Biochemist: A phenylalanine sits in a proline-rich loop of our target, a SLOG family protein from Xanthobacter, with a 73-residue minibinder modelled against it.

The target sequence is MTRIVVTGGRNYGFVPPHTPLDAYRDAKDRADQERARLDRIMDAALDRLLLTHLASGRCRTGADELAMRWARRRKVPFTGFMADWRQFGNAAGPERNGRMLREFRPDKVLAFPGGDGTADCVRQAGALGIEVIRIDWK

The starting binder is DDDDDDEDDGDWGTDDEPSPKARAALRRLVATNPKFAARYREMREVDADNPDPAQVRMTYLYFLRLARRAAAQ

The predicted pose of the binder on its target:
């Protein structure tokens, strides 16, 4: 009965590609912990929030990718929203966030740690009166 | 991350694969810049120990982006 949008950083659950080699193992351990945490949170959303439909951006990494993979494993209907960088340039992310929120009409946004794109999605959800559940860094 | 905003030219307009121009730039930089080539090889090697295709693609796209910037001067 609950429609949820996931947002979060492009590196959430992944090793940033600029990571120095001598920091790689620590970054990998952090990424693995982030993946496990996302899985637990999404499982709780399924069981406790009665999650029935999931959407996110179509970032091929980060929270977007992990949420999509989770939805596929759990057979939860998933809708991906692509940014149109050719048409909108620097505004492509914010335009996609607004379009996603208006078209998917989530009951809640589940926000994993991220940067400016995540903050923008949270801001737009708040302006539309959509509840935002924030997942803080540990 | 600042690097994320540099992906918006037409060569990256599909999810399927980078443009021939971007791939050629990467091959050229690997062939002509030993420091870049060594760094790219090292990251490919650590990614092989991390068998997530999205992680491997993330690294590949990052180095393609660096090569595109180098070619554009």
């Amino acid at each position: 009965m609950t429609r949820i949008v996931v947002t979060g950083g492009r590196n959430y659950g992944f090793v940033p590609p600029h990571t120095p080699l001598d920091a790689y193992r620590d970054a990998k351990d952090r990424a693995d912990q982030e993946r496990a945490r996302l899985d637990r949170i999404m499982d709780a959303a399924l069981d406790r929030l009665l999650l029935t439909h999931l959407a996110s951006g179509r970032c091929r990494t980060g929270a977007d990718e992990l949420a999509m993979r989770w939805a596929r494993r759990r057979k939860v209907p998933f809708t991906g929203f692509m940014a149109d960088w050719r048409q909108f340039g620097n505004a492509a992310g914010p335009e996609r966030n607004g379009r996603m929120l208006r078209e998917f009409r989530p009951d809640k946004v589940l926000a994993f740690p991220g940067g400016d794109g995540t903050a923008d999605c949270v801001r737009q959800a708040g302006a539309l009166g959509i509840e935002v559940i924030r997942i803080d860094w540990k | 991350d600042d690097d994320d905003d540099d992906e918006d030219d037409g060569d990256w307009g599909t999810d399927d694969e980078p443009s021939p121009k971007a791939r050629a730039a990467l091959r050229r930089l690997v062939a002509t810049n030993p420091k870049f080539a060594a760094r790219y090889r090292e990251m490919r090697e650590v990614d092989a120990d991390n068998p997530d295709p999205a992680q491997v693609r993330m690294t590949y796209l990052y180095f393609l982006r660096l090569a595109r910037r180098a070619a554009a001067q």

Structural biologist: That is the target's Phe14. All structures and binding effects here are model predictions, so experiments might disagree.

Biochemist: What happens with aspartate 15 to serine? This binder loop residue forms a salt bridge and a backbone hydrogen bond with target Arg60.

Structural biologist: The mutant comes out ahead in the prediction and becomes the baseline. Ser15 has no lasting target contact, so the interactions don't explain the gain.

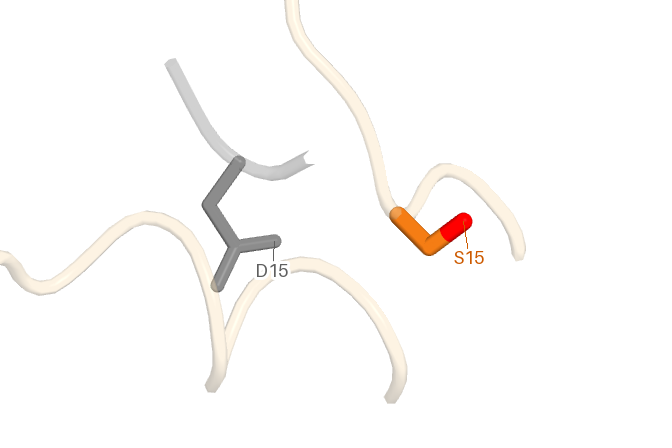
Aspartate 15 to serine, with no target residue in range; close-ups show old side chains gray, new ones orange and target residues blue. In every panel, a dashed line is a polar contact in that particular model; only those that persist from model to model count as bonds in the text.

Biochemist: And aspartate 2 to glutamate, in the binder's acidic tail, which makes no consistent contact there?

Structural biologist: The prediction is essentially unchanged, and the baseline stays. Glu2 keeps the charge and finds no regular partner either.

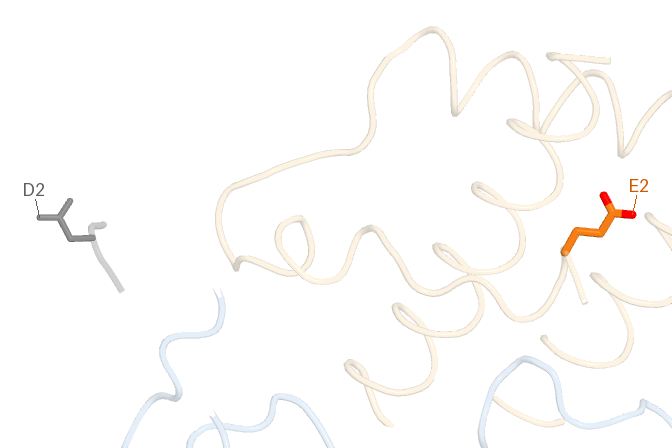
Aspartate 2 to glutamate, with no target residue nearby.

Biochemist: Methionine 58, in the binder's fourth helix, lies against target Phe14, Pro17 and Thr61. How does methionine 58 to phenylalanine fare?

Structural biologist: It is expected to be a much weaker binder. The ring also reaches target Arg10 and Pro16, but the pose shifts, and binder Val46 loses target Arg25 and Lys28. Accommodating the rigid ring may cost packing elsewhere.

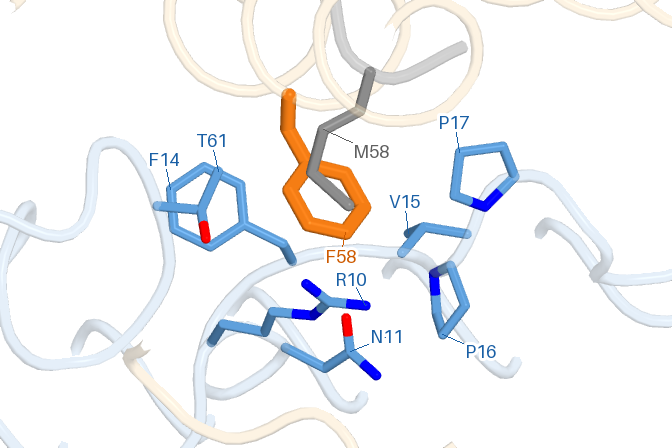
Methionine 58 to phenylalanine, among target Arg10, Phe14, Pro17 and Thr61.

Biochemist: What about glutamine 55 to tryptophan? In the same helix, Gln55 touches target Phe14 and Val15 and hydrogen-bonds to the Val15 backbone.

Structural biologist: That is predicted to destabilize the complex severely, and no reliable pose emerges. Tryptophan is probably too bulky to preserve that hydrogen bond.

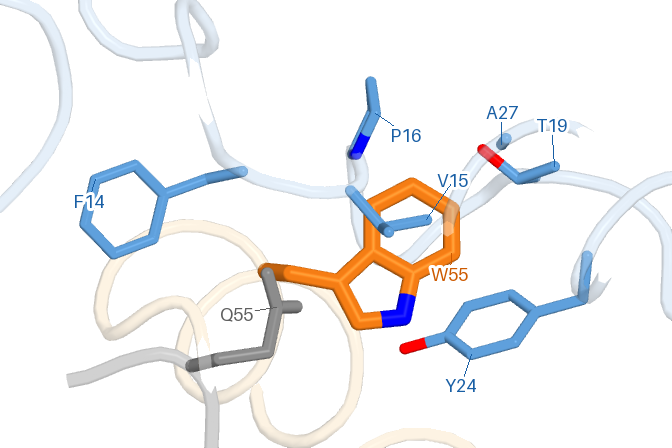
Glutamine 55 to tryptophan, overlaid on the earlier pose beside target Phe14 and Val15.

Biochemist: Suppose aspartate 2 to glutamate, in the free tail, accompanies methionine 58 to phenylalanine, beside target Phe14.

Structural biologist: The pair comes out far behind in the prediction. Glu2 meets target His18 and Phe58 adds target Arg10 and Asn11, but the pose moves and binder Val46 again loses contacts. This resembles Phe58 alone.

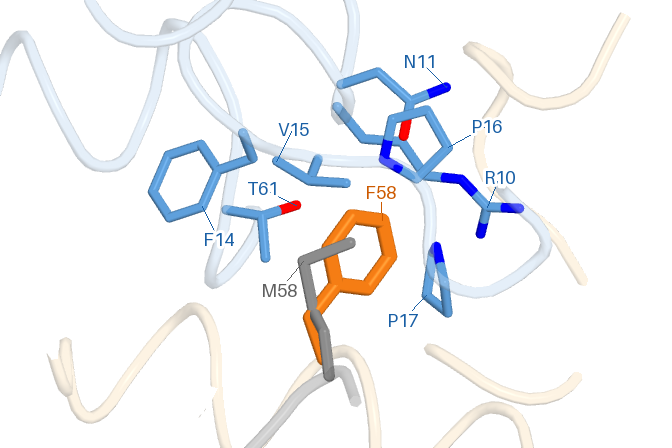
Methionine 58 to phenylalanine, near target Arg10, Asn11 and Phe14.

Biochemist: How about aspartate 5 to asparagine with aspartate 52 to tyrosine? Asp5 has no regular partner, while Asp52, in the loop before the fourth helix, forms salt bridges with target Arg35 and Arg69.

Structural biologist: Expect a far weaker binder, which the prediction cannot place with confidence. Losing the charge between two arginines is the likely cause, though neither mutation is isolated.

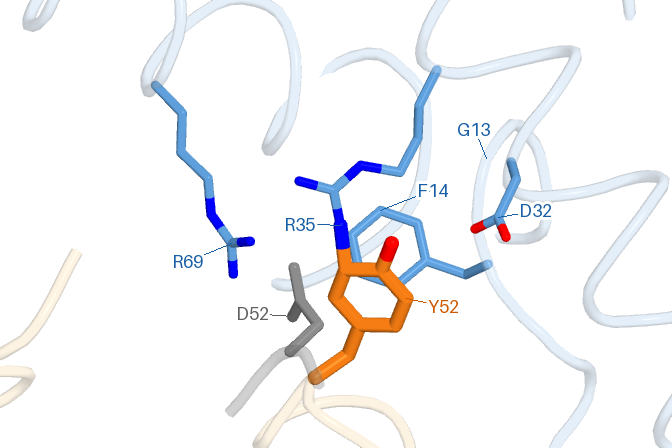
Aspartate 52 to tyrosine, near target Arg35 and Arg69.

Biochemist: And glutamate 7 to aspartate with aspartate 52 to asparagine? Glu7 only grazes target Trp85, and Asp52 has those salt bridges.

Structural biologist: These are predicted to destabilize the complex greatly, again leaving no trustworthy pose. Asparagine keeps aspartate's shape without its charge, which suggests the charge matters, although the tail mutation could contribute.

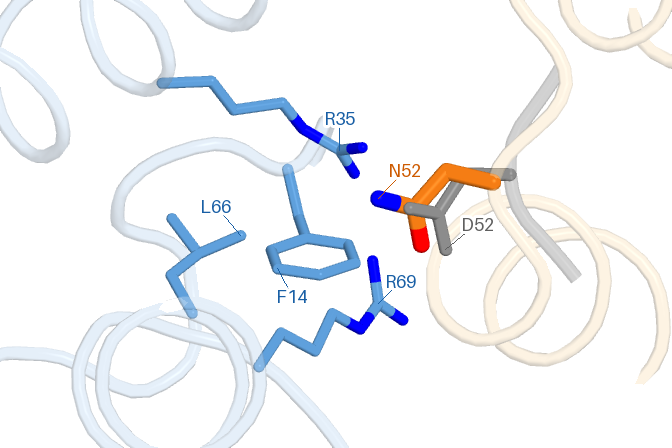
Aspartate 52 to asparagine, overlaid on the earlier pose near target Arg35 and Arg69.

Biochemist: Take valine 46 to serine with arginine 57 to glutamate. Val46, in the third helix, rests against target Tyr24, Arg25 and Lys28; Arg57 sits near the like-charged target Arg60.

Structural biologist: This mutant comes out behind in the prediction. Glu57 gains a salt bridge to Arg60, but Ser46 keeps only Tyr24, adding a backbone hydrogen bond, and the pose shifts. Lost nonpolar packing may outweigh the new charge pair, though the effects can't be separated.

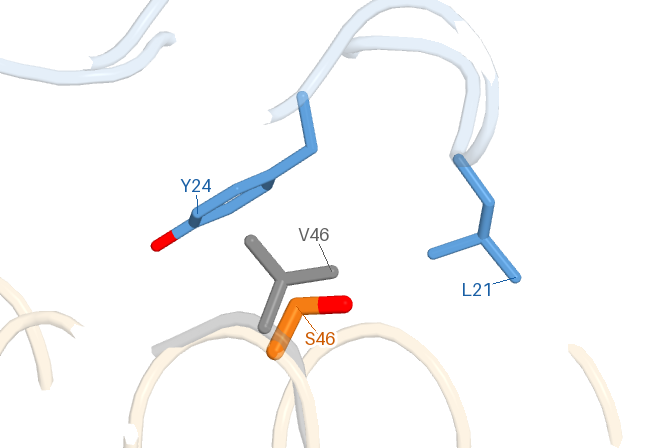
Valine 46 to serine, beside target Leu21 and Tyr24.

Biochemist: What does asparagine 50 to proline do? This loop residue just brushes target Lys28 and Asp32.

Structural biologist: It comes out level in the prediction, so it isn't kept. Pro50 makes no persistent contact. As the pose shifts, binder Asp47 loses target Tyr24 while binder Asp16 pairs with target Arg72, perhaps an even trade.

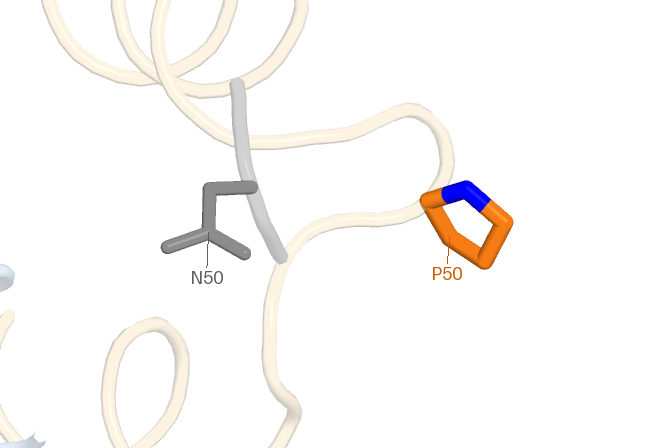
Asparagine 50 to proline, with no target residue in range.

Biochemist: And aspartate 9 to alanine, where the binder's first helix forms a salt bridge with target Arg60?

Structural biologist: Predicted binding holds about steady, and the baseline stands. Ala9 skims target Arg10, while binder Asp5 gains a salt bridge to that arginine. The tail's many acids may substitute for one another.

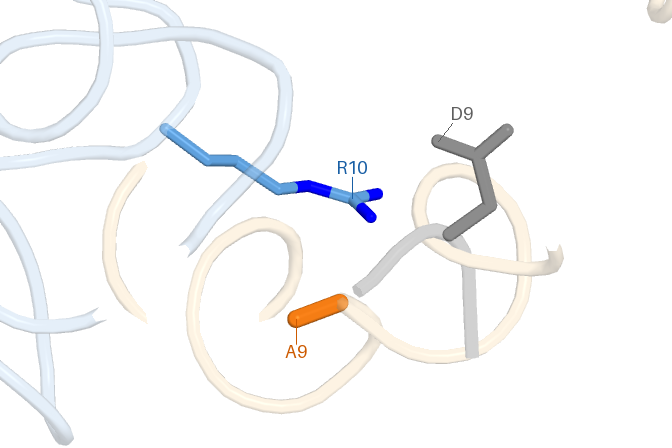
Aspartate 9 to alanine, near target Arg10.

Biochemist: What about aspartate 47 to phenylalanine with methionine 58 to phenylalanine? Asp47, in the third helix, touches and hydrogen-bonds to target Tyr24; Met58 meets target Phe14, Pro17 and Thr61.

Structural biologist: Together they are predicted to stabilize the complex, and both join Ser15 in the baseline. Phe47 lies against target Lys28, while Phe58 keeps methionine's partners and adds target Arg10 and Asn11. The pose shifts, bringing backbone hydrogen bonds from binder Gly13 to target Arg60 and binder Arg39 to target Thr19. Since Phe58 alone falls behind, Phe47 may support a pose that suits it.

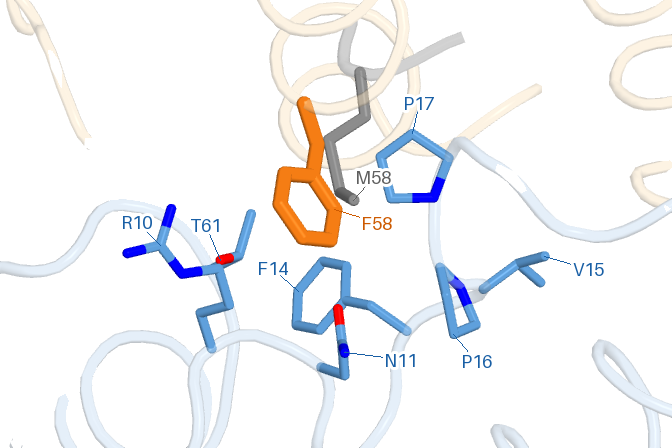
Methionine 58 to phenylalanine, surrounded by target Arg10, Asn11, Phe14, Pro17 and Thr61.

Biochemist: Then what of phenylalanine 58 to methionine, taking the ring away from that target loop while keeping Phe47?

Structural biologist: The reversion is expected to be a much weaker binder. Met58 lacks the target Arg10 contact, the pose moves, and both of those hydrogen bonds disappear. Phe47 alone doesn't deliver the pair's gain, so the rings seem to cooperate.

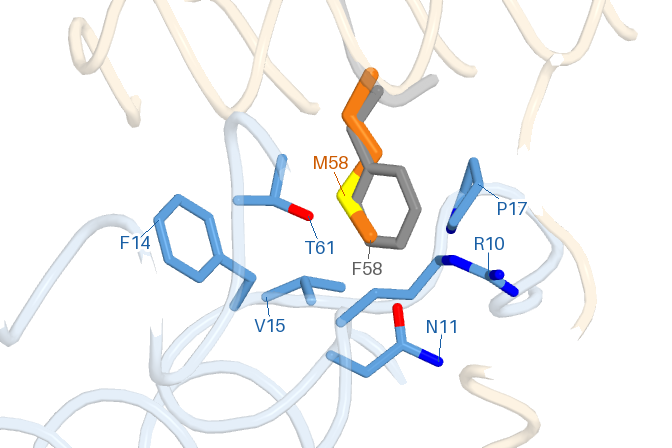
Phenylalanine 58 to methionine, near target Arg10, Phe14 and Pro17.

Biochemist: Consider aspartate 2 to glutamate with arginine 69 to glutamine. Asp2 now grazes target Arg10 and Trp85; the binder's Arg69, in the fourth helix, has no regular partner.

Structural biologist: The prediction hardly moves, and neither is kept. Glu2 brushes target Arg10, Asn11 and Gly115, while Gln69 stays clear. Both positions look peripheral.

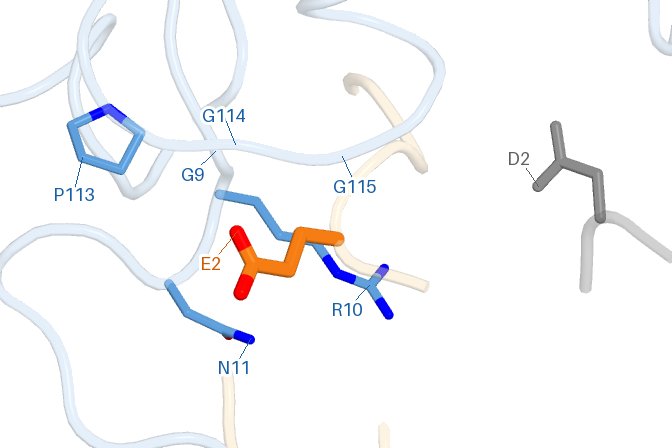
Aspartate 2 to glutamate, near target Arg10, Asn11 and Gly115.

Biochemist: And aspartate 5 to phenylalanine with alanine 67 to glutamate, in the tail and fourth helix, neither consistently touching the target?

Structural biologist: They leave predicted stability much as it is, so the baseline holds. Phe5 settles against target Arg10 and Glu67 finds no partner. A contact from a presumably flexible tail may be worth little.

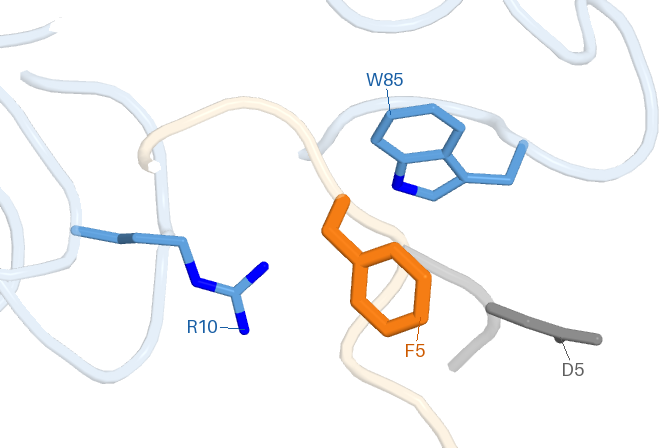
Aspartate 5 to phenylalanine, near target Arg10 and Trp85.

Biochemist: What about aspartate 2 to glutamate alone on this baseline, given its light contact with target Arg10 and Trp85?

Structural biologist: Another tie in the prediction, and it isn't adopted. Glu2 only skims target Gly9, Arg10 and Cys59, so the extra length apparently buys nothing.

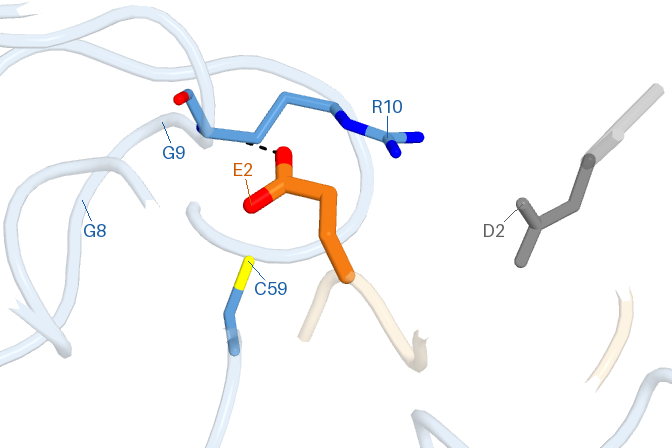
Aspartate 2 to glutamate, near target Gly9, Arg10 and Cys59.

Biochemist: How does glutamate 42 to glutamine fare with glutamine 55 to glutamate? Glu42, in the third helix, touches target Leu21 and Tyr24; Gln55 meets target Phe14 and hydrogen-bonds to the Val15 backbone.

Structural biologist: The mutant falls far behind in the prediction, without a dependable pose. Glutamate lacks glutamine's amide hydrogen-bond donor, which could explain it, but Gln42 may share the blame.

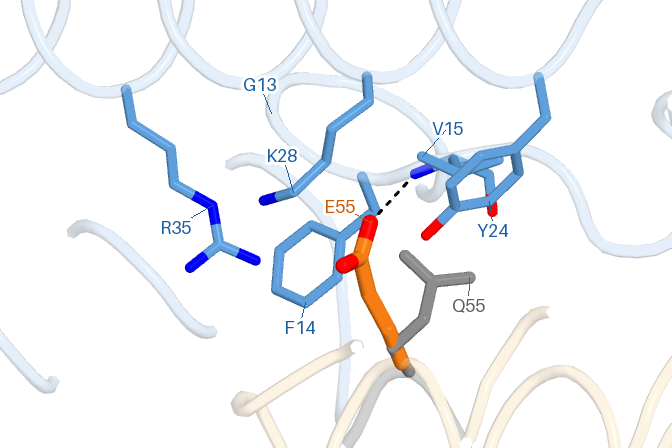
Glutamine 55 to glutamate, near target Phe14, Val15 and Tyr24.

Biochemist: And phenylalanine 58 to leucine, where the ring meets target Arg10, Asn11, Phe14, Pro17 and Thr61?

Structural biologist: Leucine is predicted to destabilize the complex sharply. It touches the same residues, but the binder adopts a different pose. The contacts don't explain the loss; with Phe47 present, a flat aromatic shape may matter.

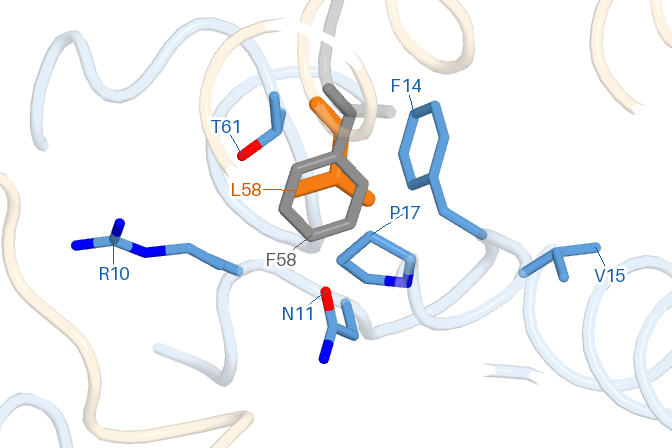
Phenylalanine 58 to leucine, among target Arg10, Asn11, Phe14, Pro17 and Thr61.

Biochemist: Which design is best overall?

Structural biologist: The one carrying aspartate 15 to serine, aspartate 47 to phenylalanine and methionine 58 to phenylalanine. It is expected to be a far stronger binder than the start, with a confidently modelled interface.

Its sequence is DDDDDDEDDGDWGTSDEPSPKARAALRRLVATNPKFAARYREMREVFADNPDPAQVRFTYLYFLRLARRAAAQ

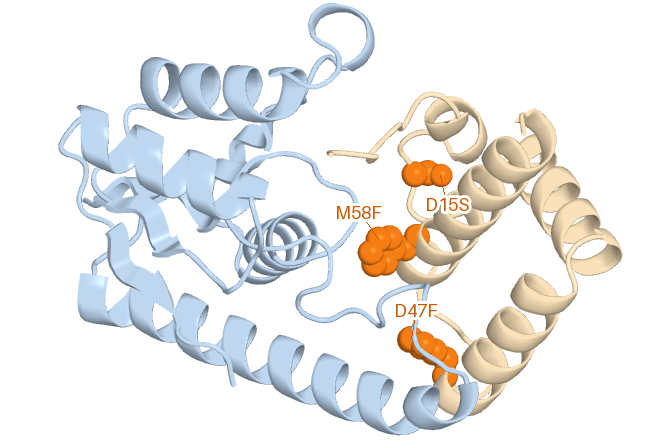
The final complex, target pale blue and binder pale orange, with side chains that differ from the start as orange spheres.

Biochemist: So what does this target want from a binder?

Structural biologist: The predictions favor paired aromatic rings: binder Phe58 against the target's Phe14 and Pro17, and binder Phe47 against target Lys28. They favor glutamine at binder position 55, hydrogen-bonding to the target's Val15 backbone. Less certainly, since these mutations come in pairs, they favor aspartate at 52, between target Arg35 and Arg69, and a nonpolar residue at 46, against target Tyr24. Serine beats aspartate at 15 for unclear reasons, while the tail mutations that can be judged make little difference.

They argue against Phe58 without Phe47, methionine or leucine at 58 once Phe47 is present, tryptophan or probably glutamate at 55, and probably any loss of charge at 52.